# Fitting a helical minibinder to a polyketide cyclase

This site on a bacterial polyketide cyclase poses a problem of mixed chemistry. A helix presents a tryptophan among charged residues and alanines, while nearby loops and strands offer prolines, a histidine and aliphatic side chains. A binder has to cover nonpolar surface while compensating any polar groups it takes out of water. All structures and binding effects described here are computed, not measured.

Target sequence: MSTPRHIGISIACSLERAYALLAPPEHFPLWASGLAGALRRAGDGWLADTPHGAMPVRFSPLNDYGVLDHWLSPPGQAEVYIPLRLLARDDGCELVLTLFRPPGVDDARFEADAAWMARDLAAAKAWLESQPAS

Starting minibinder, 87 residues: SEEDISEEDREFFRRELEKLSELIEDFLEEYRERGGKVSKEEFREFFEELEKIIVRIERRAEEAGDIKTLIELWREIGRVRVLQFYQ

Predicted starting complex, target first:
Amino acid sequence: MSTPRHIGISIACSLERAYALLAPPEHFPLWASGLAGALRRAGDGWLADTPHGAMPVRFSPLNDYGVLDHWLSPPGQAEVYIPLRLLARDDGCELVLTLFRPPGVDDARFEADAAWMARDLAAAKAWLESQPAS
Amino acid sequence: SEEDISEEDREFFRRELEKLSELIEDFLEEYRERGGKVSKEEFREFFEELEKIIVRIERRAEEAGDIKTLIELWREIGRVRVLQFYQ
């Protein structure tokens, strides 16, 4: 069993403000590069338009615990779980993503995946800190 | 500040972002022409070439403190990010 990677970034805003800005599904495309295309409501769910087709996206319910977990269903692929959490700090919050190594993925590919996840966290930080009055 | 980015750095970012956009456009055009039938090896090769350009831009933009360029880079990556699942 491989060791997972816990990728974090410190954000200069309160957990409550960060959650309010990050949690709405409509806001995910503003910072999550994997959902940068159109995200639209479809019935009781959500679809992201991708070059490979419409991809169902499922979001964790609103909560008081800073949970931003979501699930991606790329056409023809297994569902991808994205565990994402906000942790409160005295002068801000920490955004943490846990990356598990998929079966058959070598070290180089896993490091590349981790780098992409770190880029998403950096985008979230940049977007949040560009908002008026934190 | 963004106003303090050197002209040499600005030209570098413009040129490399243009290369990145062209690589993405060429790949997506071929992807559409083939009806999405692209091999895992072709996906891997594309993402390997993409990463080389990304790292060049990131390294220099981070050294320059150029957040605007980093945001622009991340939005370009987003056009193809989901295709990583097909490698």

At the outset, the binder's second helix faces target Trp116 and Arg119, its first helix meets target Pro51 and His52, and its third spans both regions.

## Design 1: I54V and Y86H

Together, I54V in helix 2 and Y86H in helix 3 are predicted to be severely damaging. Binder Val54, one carbon shorter than isoleucine, loses target Trp116 and only grazes Arg119. Binder His86 hydrogen-bonds to target Gln77 but gives up the tyrosine's packing on Pro75 and its bond to that backbone. Shorter reach at either position could be responsible.

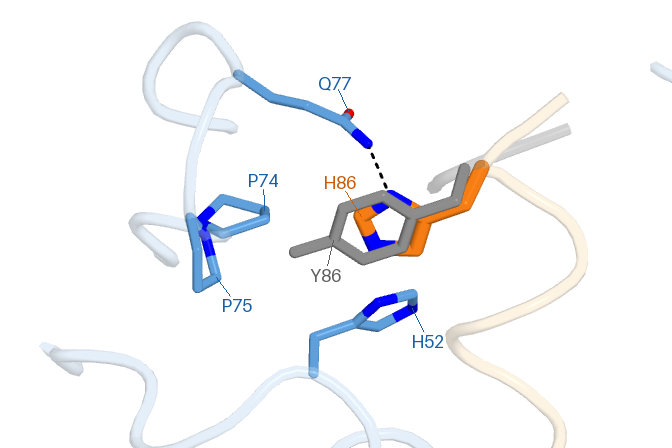
Y86H beside target His52, Pro74, Pro75 and Gln77, with the old side chain gray, the new one orange and target residues blue. The close-ups each come from a single predicted structure, whose polar contacts are dashed; the text counts only contacts that most of the models share.

## Design 2: L28M and F85W

L28M in helix 1 with F85W in helix 3 is predicted to be tolerated, leaving binding essentially unchanged. Binder Met28 still rests on target Pro51, and Trp85 covers the same target Leu72, Pro74 and Val80 as the phenylalanine. That nonpolar patch apparently has room for a larger ring. The starting sequence remains the best design so far.

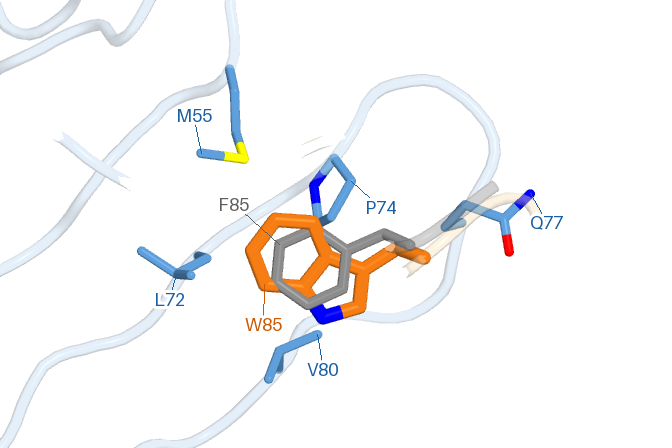
F85W among target Met55, Leu72, Pro74, Gln77 and Val80.

## Design 3: Y86V and Q87D

The C-terminal swaps Y86V and Q87D are predicted to be damaging. Binder Val86 keeps some loop packing but has no hydroxyl to offer the backbone of target Pro75. Binder residue 87 leaves target Arg109 and bonds to His52. Binder Leu28, Val82 and Phe85 each lose packing too, suggesting a disturbance beyond the tail.

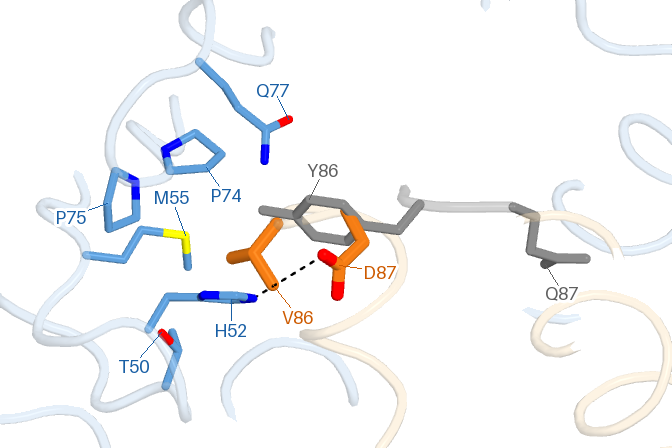
Y86V and Q87D near target Thr50, His52, Pro74, Pro75 and Gln77, with the old binder laid onto the new pose.

## Design 4: Y31V and I71M

Combining Y31V in helix 1 with I71M in helix 3 is predicted to be strongly advantageous, and this becomes the best design so far. Binder Met71 lies against target Ala126, which isoleucine hardly reached. Binder Val31 surrenders the tyrosine's packing and its hydrogen bond to target His52, while binder Leu83 gains contact with that histidine. Removing the ring may let helix 3 settle better, or methionine's reach may help; the pairing cannot separate them.

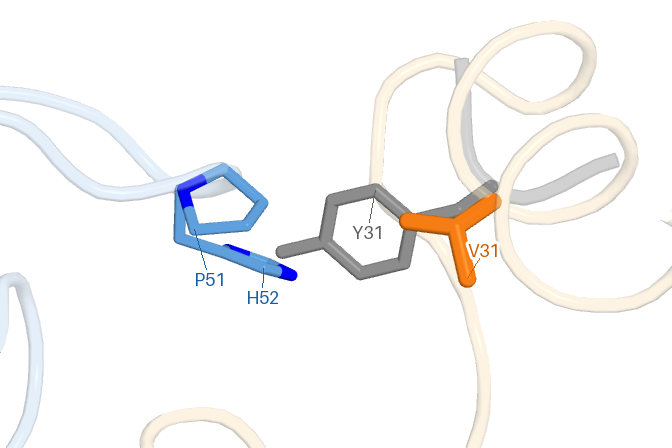
Y31V next to target Pro51 and His52.

## Design 5: I77M and L83Y

Two helix 3 swaps, I77M and L83Y, are predicted to be advantageous relative to design 4. Binder Met77 keeps target Trp116 and extends to Arg119, while binder Tyr83 adds a hydrogen bond to its packing against target His52. Each keeps an existing contact and adds another, which plausibly outweighs packing lost at target Gly34 and Met55. Both swaps are carried forward.

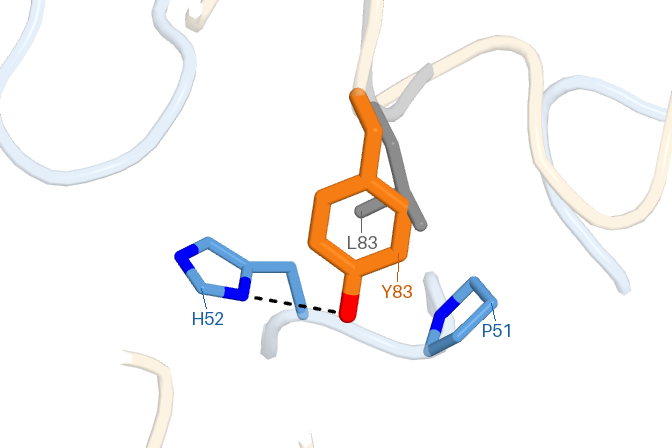
L83Y alongside target Pro51 and His52.

## Design 6: E51D and M77K

E51D in helix 2 and M77K in helix 3 are predicted to be highly damaging. Previously, binder Glu51 formed a salt bridge with target Arg119, and Met77 lay against target Trp116 and Arg119. The variant cannot be placed reliably, so its contacts are unknown. Aspartate may be too short for the bridge, and lysine would bring positive charge close to the arginine.

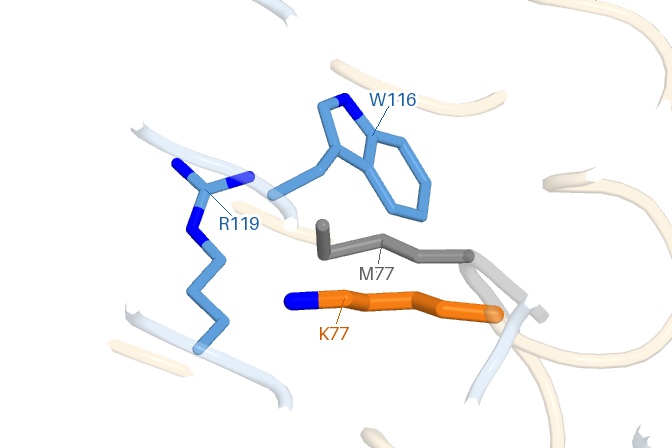
M77K with target Trp116 and Arg119.

## Design 7: G78L and F85M

For G78L and F85M, both in helix 3, the effect is predicted to be severely damaging. Binder Gly78 sat lightly against the target's Ser33 to Leu35 loop; leucine now contacts Ser33 and may act as a wedge. Binder Met85 retains target Pro74 but loses Leu72 and Val80, perhaps for want of a broad ring. Hydrogen bonds from binder Tyr83 and Tyr86 also disappear.

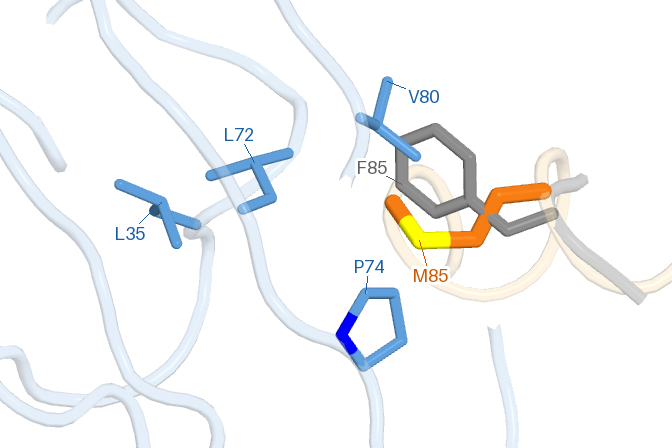
F85M among target Leu35, Leu72, Pro74 and Val80.

## Design 8: V31A and L50A

The alanine swaps V31A in helix 1 and L50A in helix 2 are predicted to be very damaging. Neither new residue keeps a consistent contact. Binder Val31 only brushed target His52, but Leu50 lay against target Trp116, and binder Ile54 now loses that ring as well. I suspect the thinner cover on the tryptophan, although packing within the binder could also suffer.

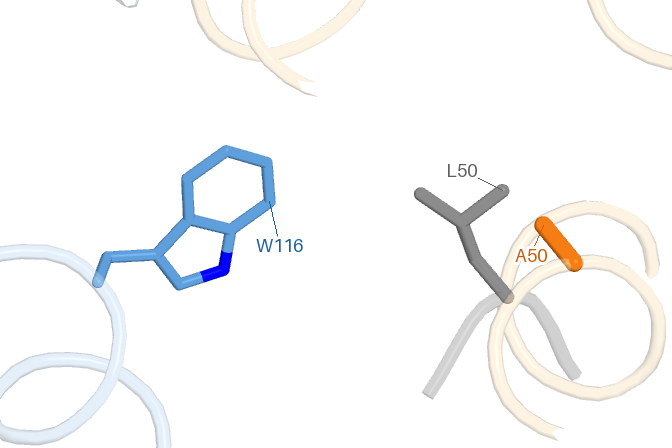
L50A beside target Trp116.

## Design 9: E51L and E58L

Making E51L and E58L together in helix 2 is predicted to be strongly damaging. Both binder glutamates formed salt bridges with target Arg119, which leucine cannot do. No dependable pose emerges to show new contacts, but the loss of charge pairing is a reasonable explanation.

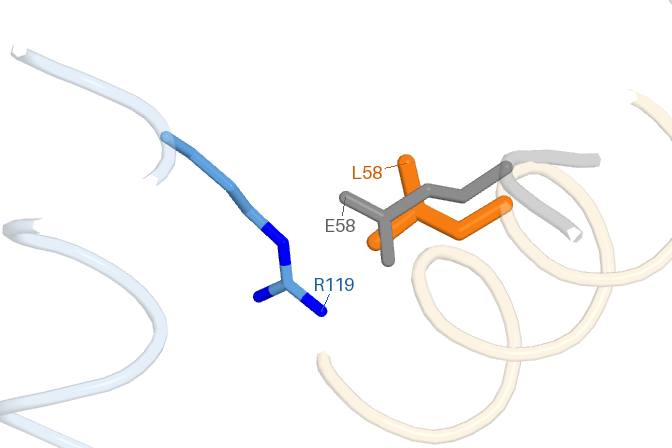
E58L near target Arg119, with the variant laid onto the earlier design's pose.

## Design 10: Q84R and Q87A

Q84R in helix 3 and Q87A in the tail are predicted to be advantageous, displacing design 5 as the best design so far. Binder Arg84 preserves packing on target Trp116 and adds a salt bridge to Asp113. Binder Ala87 bonds to target Arg109 through its backbone, where glutamine had packed. The new bridge may more than repay having binder Arg84 and Lys40 near the like-charged Arg109, though either swap could contribute.

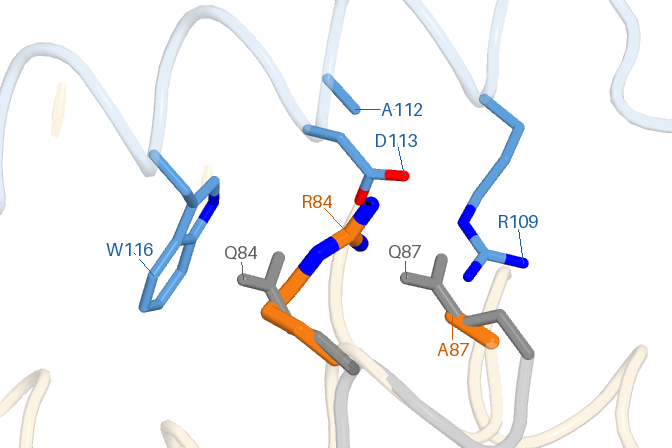
Q84R and Q87A with target Arg109, Ala112, Asp113 and Trp116.

## Design 11: E58Q and F85M

Against design 10, E58Q in helix 2 with F85M in helix 3 is predicted to be damaging. Binder Gln58 still hydrogen-bonds to target Arg119, but a neutral amide replaces the charged partner. Binder Met85 again holds only target Pro74, losing Leu72 and Val80. The repeat suggests that this patch prefers a ring, although F85M has had a companion swap both times.

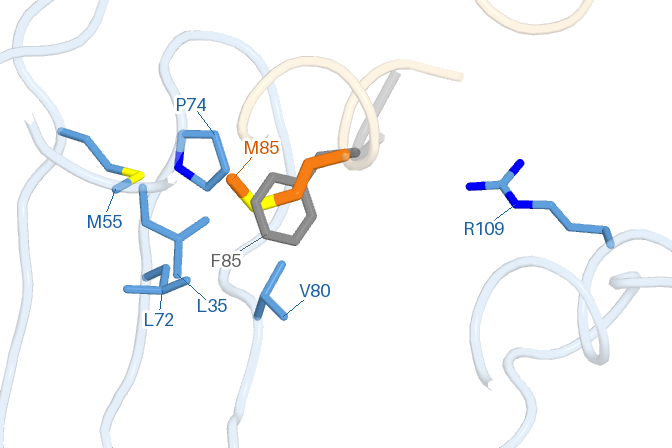
F85M shown with target Leu35, Met55, Leu72, Pro74 and Val80.

## Design 12: K40G and F47M

The helix 2 pair K40G and F47M is predicted to be severely damaging. Binder Gly40 removes a positive charge near target Arg109, and Met47 still touches target Trp116, so these contacts do not readily explain the result. Glycine may loosen the helix, or methionine may fit the indole less well than phenylalanine. Binder Tyr83 also loses its bond to target His52.

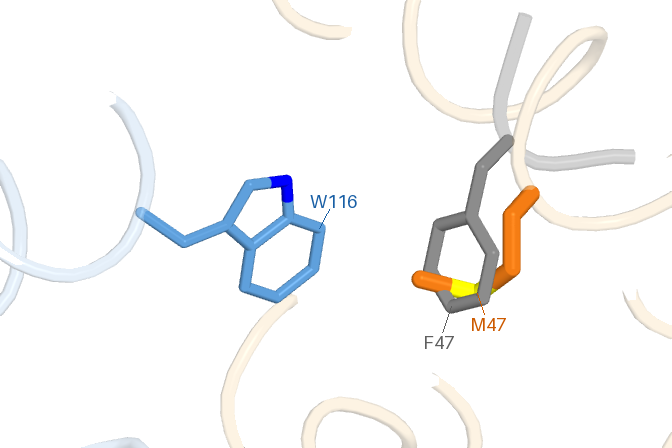
F47M next to target Trp116.

## Design 13: E51Q and V82A

With E51Q in helix 2 and V82A in helix 3, the change is predicted to be highly damaging. Binder Gln51 loses the salt bridge and merely skims target Trp116 and Arg119. Binder Ala82 lacks valine's packing on target Thr50 and Pro51, and neighboring Tyr83 comes away from target His52. Both halves of the interface seem to loosen.

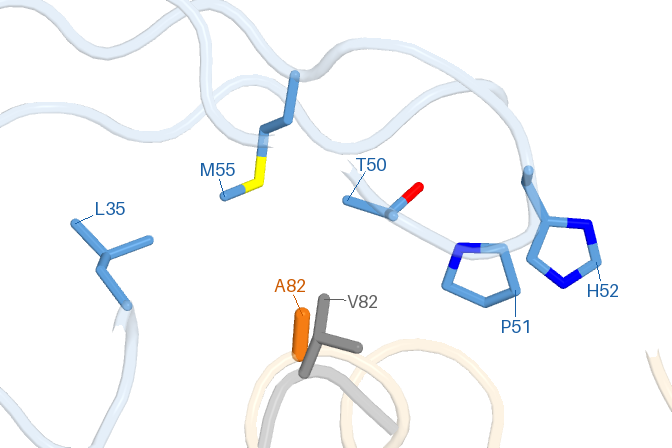
V82A among target Leu35, Thr50, Pro51, His52 and Met55.

## Design 14: K40F and E58Y

Introducing aromatics into helix 2 through K40F and E58Y is predicted to be damaging. The binder adopts a different pose: its residue 40, formerly near target Arg109, meets Pro51 and His52, while its Tyr58 lies on target Ala114, Ala115 and Ala118 instead of bridging to Arg119. These nonpolar contacts apparently do not make up for the earlier arrangement.

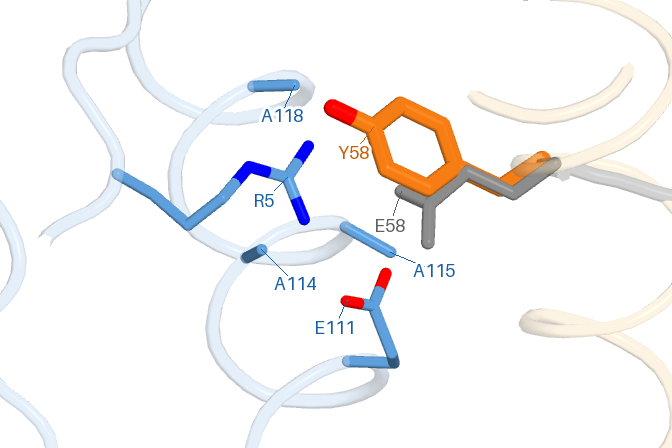
E58Y near target Ala114, Ala115 and Ala118, with the old binder laid onto the new pose.

## Design 15: R81Q and Y86Q

R81Q and Y86Q in helix 3 are predicted to be very damaging. Binder Gln81 keeps target Trp116 and bonds to Ser33 and the Gly34 backbone, but forfeits the salt bridge with Asp120. Binder Gln86 scarcely reaches target Pro75 and Gln77, where tyrosine packed broadly and bonded to the Pro75 backbone. The new hydrogen bonds seem poor compensation for a charge pair and a ring.

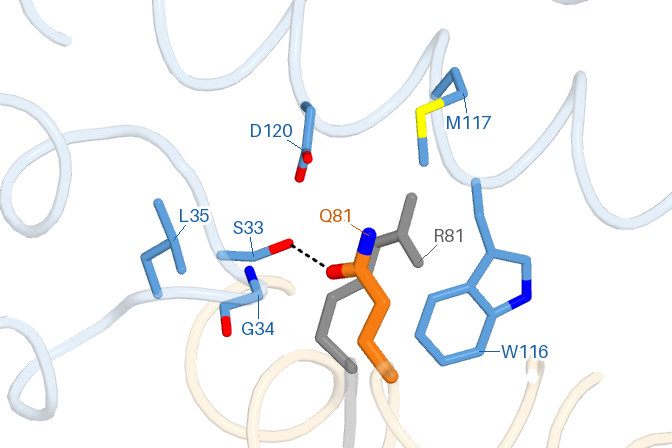
R81Q with target Ser33, Gly34, Leu35, Trp116 and Asp120.

## Design 16: R81Y and Y86M

At the same positions, R81Y and Y86M are predicted to be severely damaging. Binder Tyr81 rests on target Gly34, without arginine's contacts to Leu35, Trp116 and Asp120. Binder Met86 keeps only target His52. Bulk alone evidently does not reproduce the shapes and polar groups of the original pair.

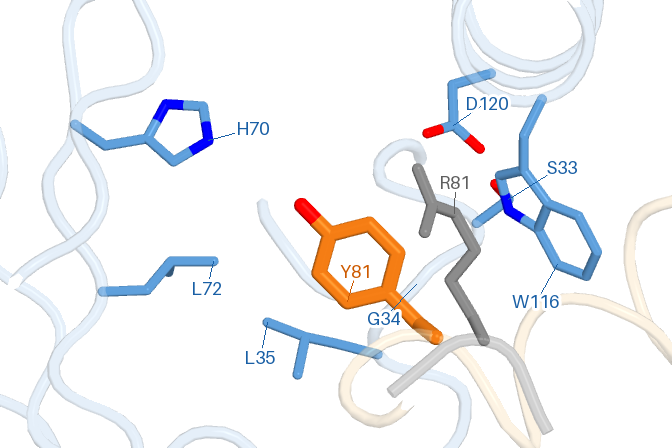
R81Y among target Ser33, Gly34, Leu35, Trp116 and Asp120.

## The resulting design and what the target wants

Design 10 is the best overall, carrying Y31V, I71M, I77M, L83Y, Q84R and Q87A. Together these are predicted to be strongly advantageous over the start, and the interface is modelled with confidence.

Final sequence: SEEDISEEDREFFRRELEKLSELIEDFLEEVRERGGKVSKEEFREFFEELEKIIVRIERRAEEAGDIKTLMELWREMGRVRVYRFYA

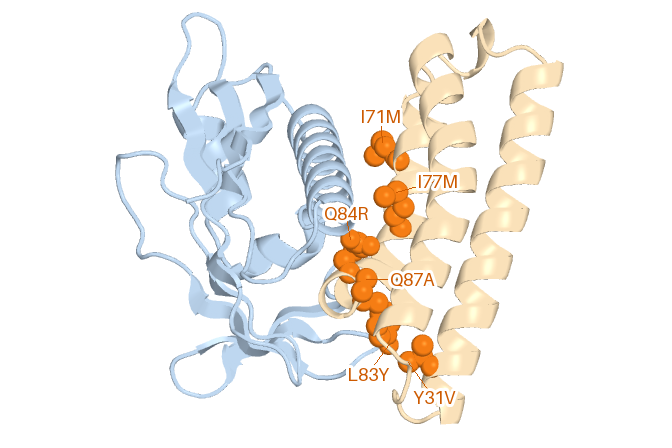
The whole final complex, with the target pale blue, the binder pale orange and side chains that differ from the start as orange spheres.

The predictions favor a nonpolar collar around target Trp116, built from binder Phe47, Leu50, Ile54 and Met77. Around it they favor long, complementary charges: binder Glu51 and Glu58 for target Arg119, binder Arg81 for target Asp120, and binder Arg84 for target Asp113. Arginine seems well suited to those last two positions because it can lie against the tryptophan while pairing with an aspartate.

Across the target's loops and strands, the predictions favor binder Val82 against target Thr50 and Pro51, and an aromatic at binder position 85, phenylalanine or tryptophan, over target Leu72, Pro74 and Val80. Binder Tyr83 and Tyr86 combine ring packing with hydrogen bonds, the first to target His52 and the Pro51 backbone, the second to the Pro75 backbone. Binder position 31 does not appear to need a ring.

The predictions disfavor trimming the collar, neutralizing or shortening the charged partners, and replacing the interface rings with smaller or flexible side chains. Lysine at binder position 77, leucine at 78 and glycine at 40 are also suspect. Because every design pairs two swaps, each preference for a single position remains an inference.